This site asks a binder to satisfy several kinds of chemistry on a surface made largely of loops. Backbone groups need hydrogen-bond partners, glutamates bring negative charge, and tyrosine, proline, leucine and tryptophan offer nonpolar surface to cover. The target is a transglycosylase SLT domain-containing protein from Micrococcaceae, possibly represented here by just one domain. All structures and binding effects below are computed, not measured, and may be mistaken.

Target sequence: MAEQPQPAPPQATGSVEEIVREAARKFGLDENHFVSIAMCESTMNPAAINYGYSENGNPSGLFQHLSGYWPARAAKYGYPGASVFDATANANVTAGMFRDGASKLWECK

Starting binder sequence: VSEAVTIRREDVDFARRTIRIGGRTYAIGQPALQELRRKPPGPLSAAEASRIYERVLRYNTEGR

This is the structural model for those sequences.
Amino acid sequence: MAEQPQPAPPQATGSVEEIVREAARKFGLDENHFVSIAMCESTMNPAAINYGYSENGNPSGLFQHLSGYWPARAAKYGYPGASVFDATANANVTAGMFRDGASKLWECK
Amino acid sequence: VSEAVTIRREDVDFARRTIRIGGRTYAIGQPALQELRRKPPGPLSAAEASRIYERVLRYNTEGR
């Protein structure tokens, strides 16, 4: 058995929903609402890409950030150099933006 | 809008979440996609087409 048996959920499986909920809690957002936005944007898929018109980059990752804007957003919210496909980075950057009043940039509500 | 746009329901690709407008294929957000799913086949009205086009441009150019 693993050397640290803990009552916490199986950490090796890495639930995307748990990542989203944790980001919501960290930034004081409604967890169910934030999960519903991730479901609406990407169906909870951190690898999602929309291959439509791409001059500002493609909508990418869990919350469908435009990949051209993502590097500056990630740096601003404490994840410089993180991949837009990193579920933790994507969710936490998005949650920080929501707390700062930028949620209107997302059509999913 | 000063530009004439034409959009047909058939220009929407629901599986890829894209819409073809003026020879270019754009990403479209899920709420707009669901609205279009309920439309009958054929052309949108001029007012509907303008509104959808502005929304699609916003989805692809706003700094999210």

In the starting model, the binder's second strand runs alongside target Tyr53, and its Arg17 reaches the backbone of target Cys40 and Glu41. Its first helix begins against target Cys40, while its second helix and tail extend across target Glu107, Pro59, Tyr69 and Leu105. Each variant is built on and compared with the working design, the best one so far, which is initially the starting binder.

## Variant 1: I28H

Predicted binding strength for the I28H variant is far lower than for the starting design. Binder Ile28, in the loop after the second strand, only grazes target Asn50, yet with histidine there is no reliable model of the complex. So light a contact does not explain the loss. Isoleucine may support the binder's own fold in a way that a polar ring cannot.

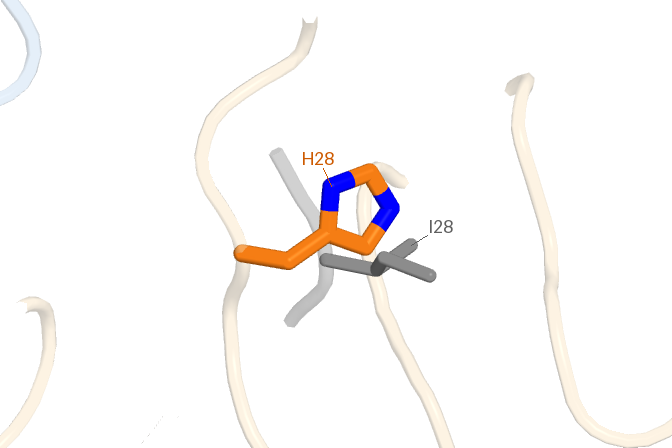
Close-up of I28H, with the old side chain gray and the new one orange; target residues, blue in these close-ups, are too distant to be drawn here. The close-ups each come from a single predicted structure, whose polar contacts are dashed; the discussion ignores those that don't recur across predictions.

## Variant 2: E62Y

With E62Y in place, predicted binding stays about level. Glu62, in the binder's tail, rests against target Leu105. Tyrosine brushes target Leu66, Tyr69 and Leu105 without settling on any, and the backbone hydrogen bond from binder Asn60 to target Asn56 disappears. The ring seems to offer no net benefit, and Glu62 stays.

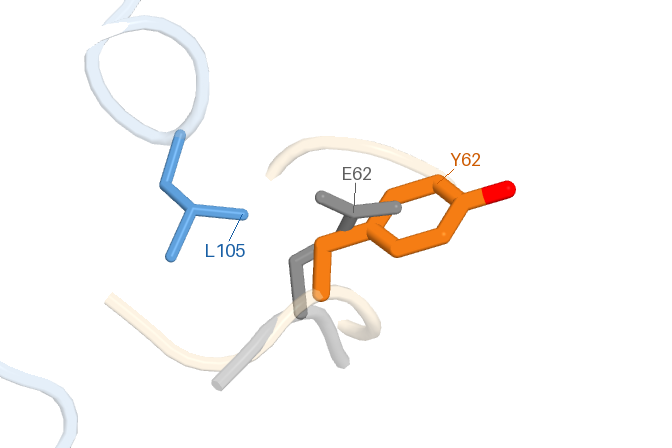
Close-up of E62Y with target Leu105.

## Variant 3: A27E

Within the binder, the A27E change sharply decreases its predicted affinity for the target. Ala27, on the second strand, fits against target Asn50 and Pro59, whereas the glutamate variant cannot be placed with confidence. The likely reason is that a space suited to a methyl group has neither room for a longer side chain nor compensation for its charge.

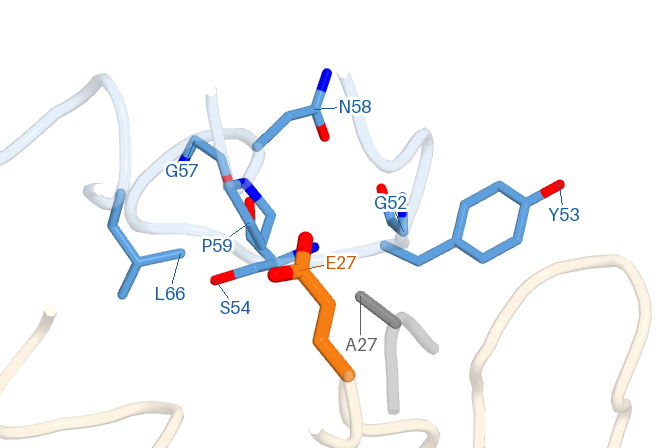
Close-up of A27E with target Gly52, Tyr53, Ser54, Gly57, Asn58, Pro59 and Leu66.

## Variant 4: P31N

The P31N variant is predicted to bind far more weakly than the working design. Pro31, early in the binder's first helix, nestles against target Cys40, Glu107 and Cys108. With asparagine, the binding arrangement becomes uncertain. Proline probably supplies both a compact nonpolar surface and a restrained backbone, and a flexible, polar amide reproduces neither.

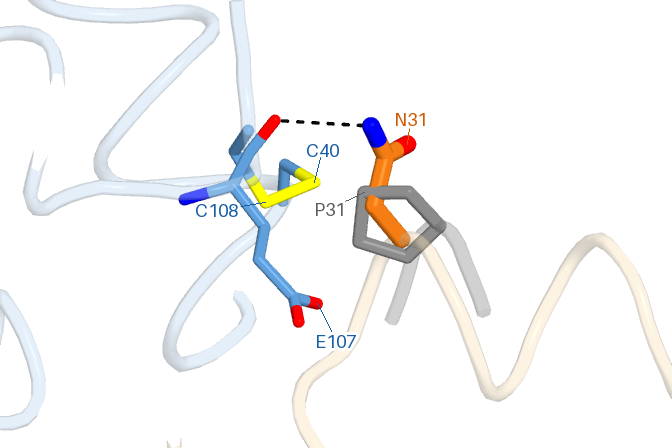
Close-up of P31N with target Cys40, Glu107 and Cys108.

## Variant 5: R17M+I28V

With R17M+I28V in place, modelled binding falls steeply, and no dependable complex emerges. From a binder loop, the Arg17 side chain donates hydrogen bonds to the backbone of target Cys40 and Glu41, while its own backbone bonds to target Asn50. Methionine cannot replace those side-chain bonds. Valine also shortens binder Ile28, near target Asn50, so either substitution could be responsible.

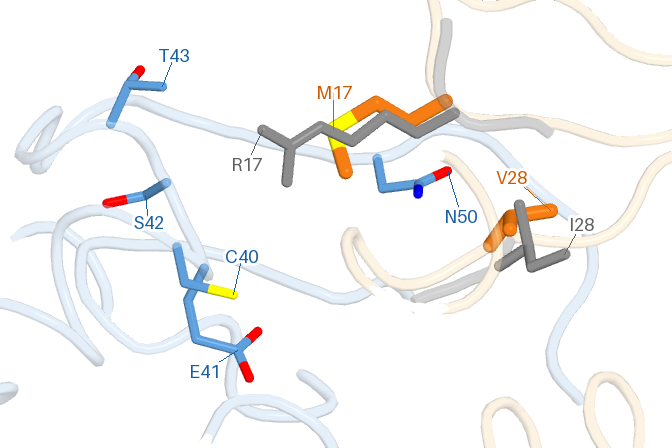
Close-up of R17M+I28V with target Cys40, Glu41, Ser42, Thr43 and Asn50.

## Variant 6: G29P

The G29P change increases the binder's predicted affinity. Gly29, in the loop just before the first helix, scarcely reaches target Glu107, but proline lies against it. Elsewhere, binder Tyr59 gains a hydrogen bond to target Glu41. The ring plausibly adds contact surface while stiffening the approach to the helix. This variant becomes the working design.

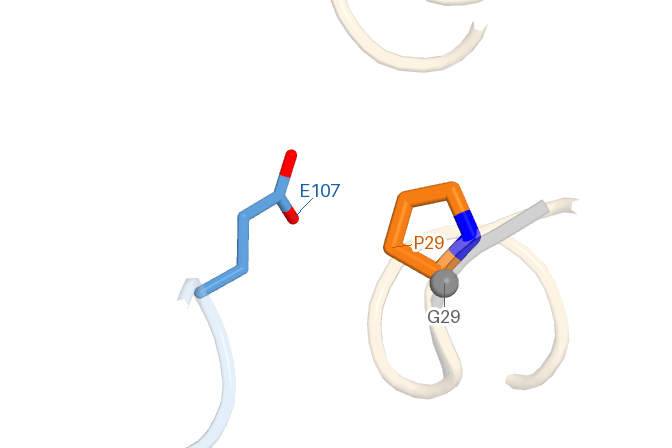
Close-up of G29P with target Glu107.

## Variant 7: E62K

Computed binding strength for the E62K variant is lower than for the working design. Binder Glu62 now sits lightly against target Leu66, Tyr69 and Leu105, and lysine makes firmer contact with Leu105, so the contacts do not explain the decline. Since neutral tyrosine was tolerated here, the added positive charge may be the difficulty. Glu62 is kept.

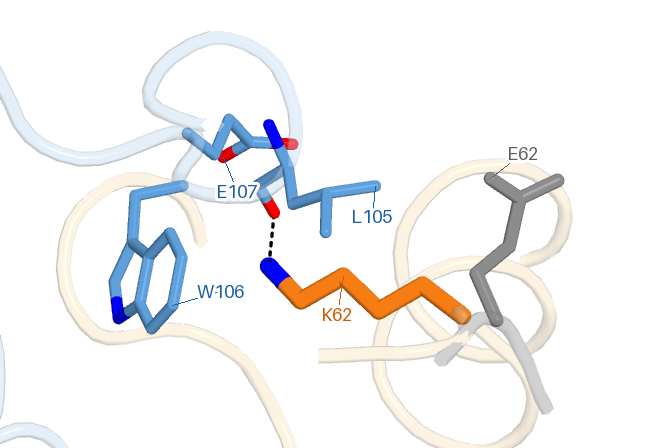
Close-up of E62K with target Leu105, Trp106 and Glu107.

## Variant 8: R24H

With R24H in place, predicted binding is essentially unchanged. In the working design, Arg24 on the binder's second strand lies against target Tyr53. Histidine only skims that ring, and binder Pro31 loses its contact with target Cys40. Arginine's length and charge therefore appear dispensable, but the substitution brings no advantage and is not adopted.

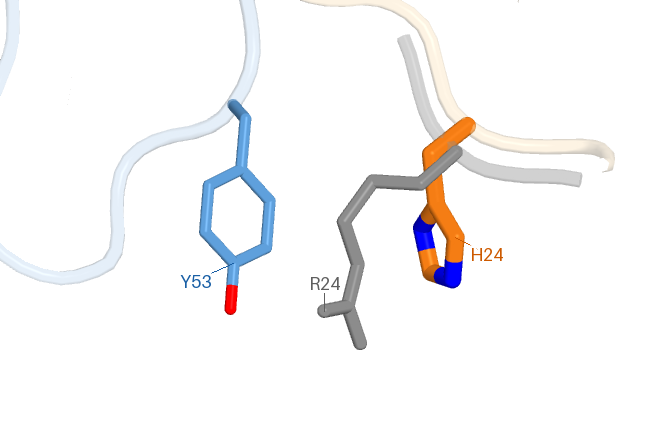
Close-up of R24H with target Tyr53.

## Variant 9: R24F+G63P

Together, the R24F+G63P changes raise the binder's predicted affinity. Phenylalanine takes over arginine's contact with target Tyr53, setting one aromatic side chain against another. In the binder's tail, Pro63 keeps the backbone hydrogen bond that glycine made to target Arg73 and adds contact with target Tyr69. Proline suits an aromatic neighbour and may steady the tail, but neither substitution is tested alone, so the credit cannot be divided. Both join Pro29 in the working design.

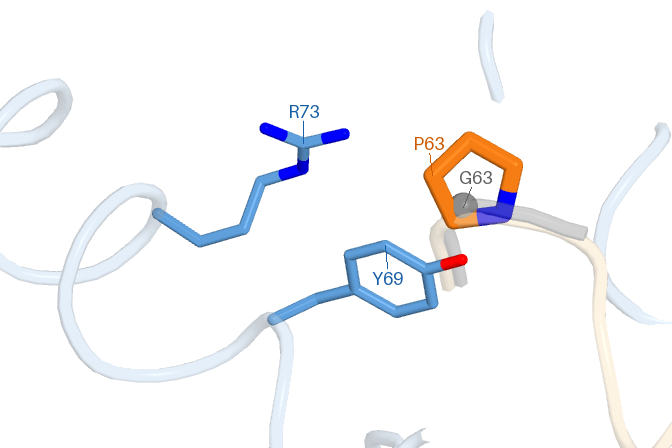
Close-up of G63P with target Tyr69 and Arg73.

## Variant 10: Q30N

Binding is predicted to be stronger for the Q30N variant than for the working design. Gln30, at the start of the binder's first helix, leans against target Cys40. Asparagine preserves that contact and adds a hydrogen bond to the Cys40 backbone. Being one methylene shorter apparently puts the amide at a better distance from its partner. Asn30 is carried forward.

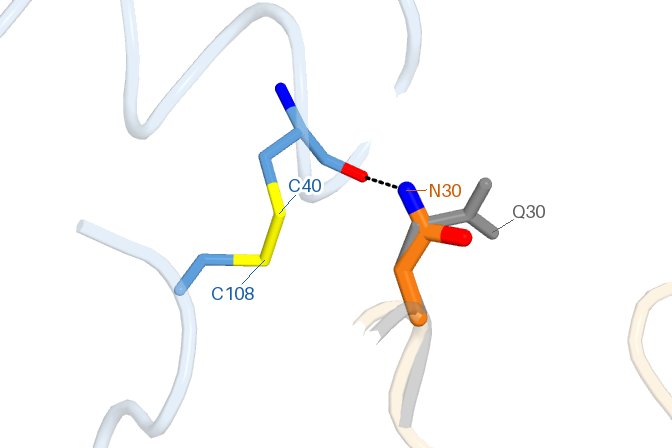
Close-up of Q30N with target Cys40 and Cys108.

## Variant 11: T25S

With T25S in place, predicted binding drops sharply. Binder Thr25, on the second strand, forms a backbone-to-backbone hydrogen bond with target Tyr53, and serine forms it too, leaving the loss unexplained by contacts. Threonine's branched side chain generally favors an extended strand, so removing its methyl group may leave this segment less well organized. Thr25 remains.

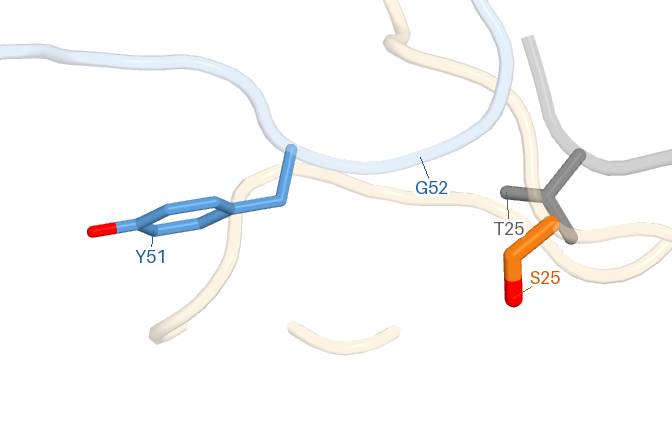
Close-up of T25S with target Tyr51 and Gly52.

## Variant 12: Y26H+R55E

The Y26H+R55E changes greatly decrease the binder's computed affinity. On the second strand, Tyr26 sits against target Tyr53, whereas histidine makes only glancing contact with target Gly52 and Tyr53. On the second helix, Arg55 lies along target Glu107 and forms a salt bridge with it, and glutamate instead brings two negative charges close together. Weaker aromatic contact and repulsion are both plausible causes, and this pair does not separate them.

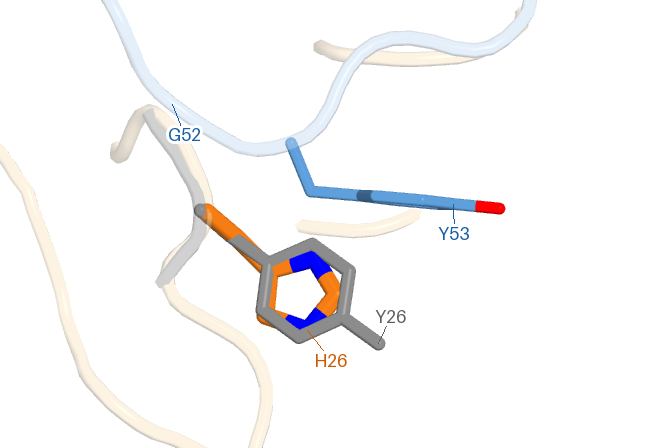
Close-up of Y26H with target Gly52 and Tyr53.

## Variant 13: I28L+N60P

Predicted binding strength for the I28L+N60P variant is far below that of the working design, and its placement on the target is unreliable. Binder Ile28 has only its faint contact with target Asn50, while Asn60, in the second helix, hydrogen-bonds through its backbone to target Asn56. Proline lacks a backbone NH and could distort that helix. Leucine's different branching could also disturb the loop, so neither can be singled out.

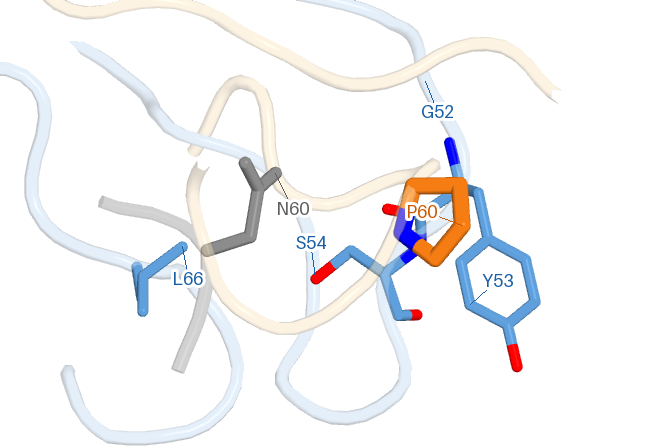
Close-up of N60P, laid onto the earlier design's pose, with target Gly52, Tyr53, Ser54 and Leu66.

## Variant 14: R17Q+P63Y

With R17Q+P63Y in place, expected binding falls a long way, and the model settles on no trustworthy arrangement. Glutamine is shorter than binder Arg17 and uncharged, so it may fail to reach the backbone of target Cys40 and Glu41. Tyrosine replaces the compact binder Pro63, which meets target Tyr69 and bonds through its backbone to Arg73, with a much bulkier group. Either change could account for the result.

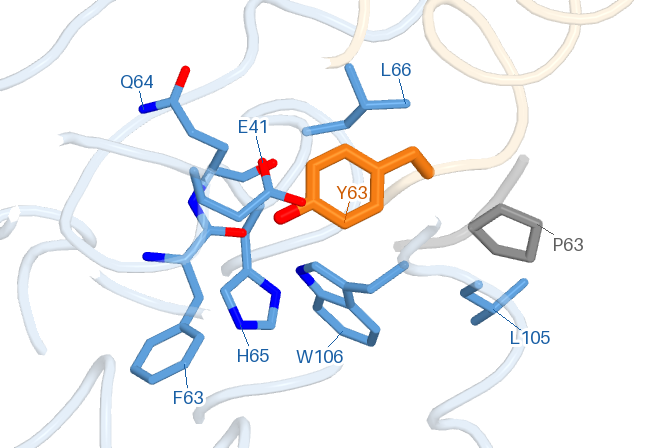
Close-up of P63Y, laid onto the earlier design's pose, with target Glu41, Phe63, Gln64, His65, Leu66, Trp106 and Leu105.

## Variant 15: T61A

The T61A change strongly decreases the binder's predicted affinity, leaving no credible bound structure. Thr61, at the end of the second helix, hydrogen-bonds to target Tyr69 through its backbone, which alanine could in principle do as well. That contact does not explain the effect. Threonine's side chain may help shape the helix end and direct the tail.

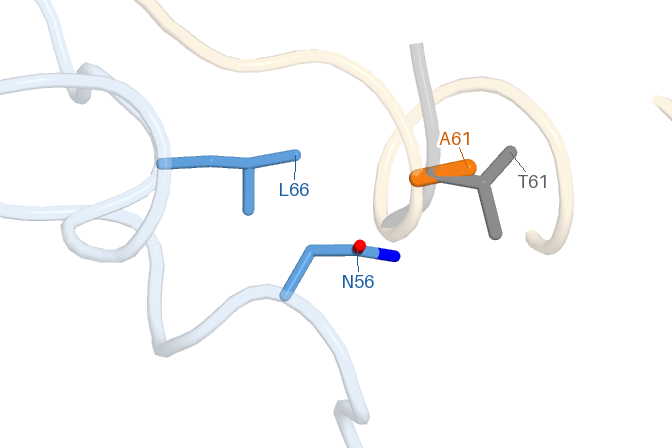
Close-up of T61A, laid onto the earlier design's pose, with target Asn56 and Leu66.

## Variant 16: N60M

The N60M variant is predicted to bind far less strongly than the working design. In place of Asn60's backbone bond to target Asn56, methionine contacts target Tyr53 and Ser54 and makes backbone hydrogen bonds to Ser54 and Glu55. Binder Arg16 also gains contact and a backbone bond with target Tyr51, and binder Arg17 comes to rest on target Asn50.

However, binder Arg17 loses its bond to target Cys40, binder Pro31 leaves target Glu107, and binder Tyr59 loses its bond to target Glu41. The longer side chain seems to shift the binder, gaining new contacts at the expense of more valuable ones. Asn60 stays.

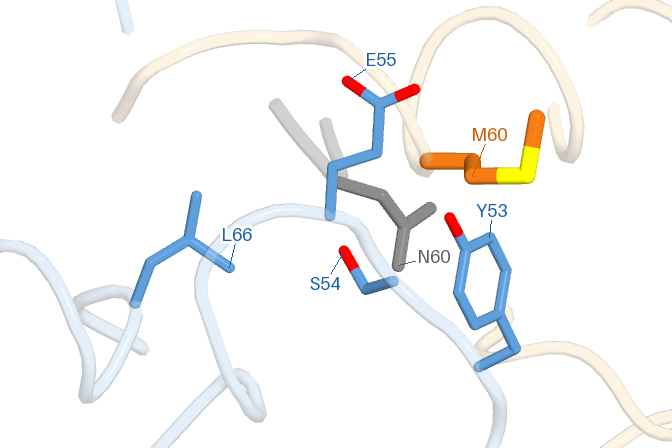
Close-up of N60M with target Tyr53, Ser54, Glu55 and Leu66.

## The final design

The best design is variant 10, which carries R24F+G29P+Q30N+G63P. It is predicted to bind far better than the starting binder, and its interface is modelled with confidence.

Final binder sequence: VSEAVTIRREDVDFARRTIRIGGFTYAIPNPALQELRRKPPGPLSAAEASRIYERVLRYNTEPR

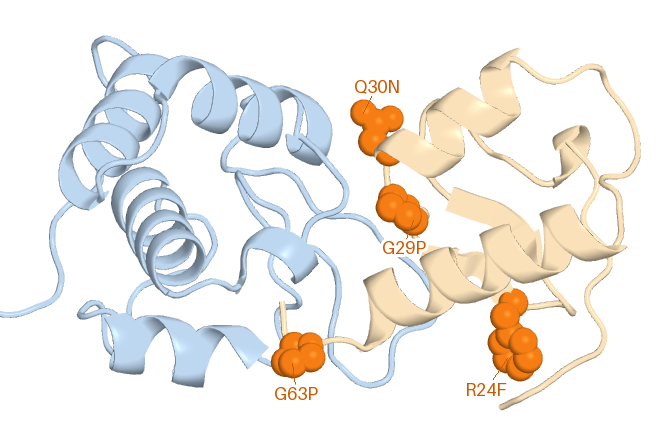
The whole final complex, with the target pale blue, the binder pale orange and the side chains that differ from the start as orange spheres.

## What this target wants

Around target Cys40, Glu107 and Cys108, the predictions favor compact, restrained binder residues: proline at 29 and 31, and asparagine at 30 to reach the Cys40 backbone. They are also consistent with keeping Arg17 for the backbone of target Cys40 and Glu41, Arg55 for target Glu107, and Tyr59 for target Glu41 and Pro59. The two arginines are changed only in pairs, and Tyr59 is untested.

Along target Tyr53, the favored binder strand has threonine at 25 and a small alanine at 27, with aromatic residues at 24 and 26, though those two rest on paired substitutions. Ile28 is worth retaining despite its slight contact. Toward the tail, the predictions favor Asn60 and Thr61, with Pro63 against target Tyr69 and the untested Arg64 against target Leu105 and Trp106.

The predictions argue against glutamate at binder position 27, histidine at 28, methionine at 60 and lysine at 62, and probably against an acid facing target Glu107. Trimming either threonine also looks costly, even though each meets the target through its backbone.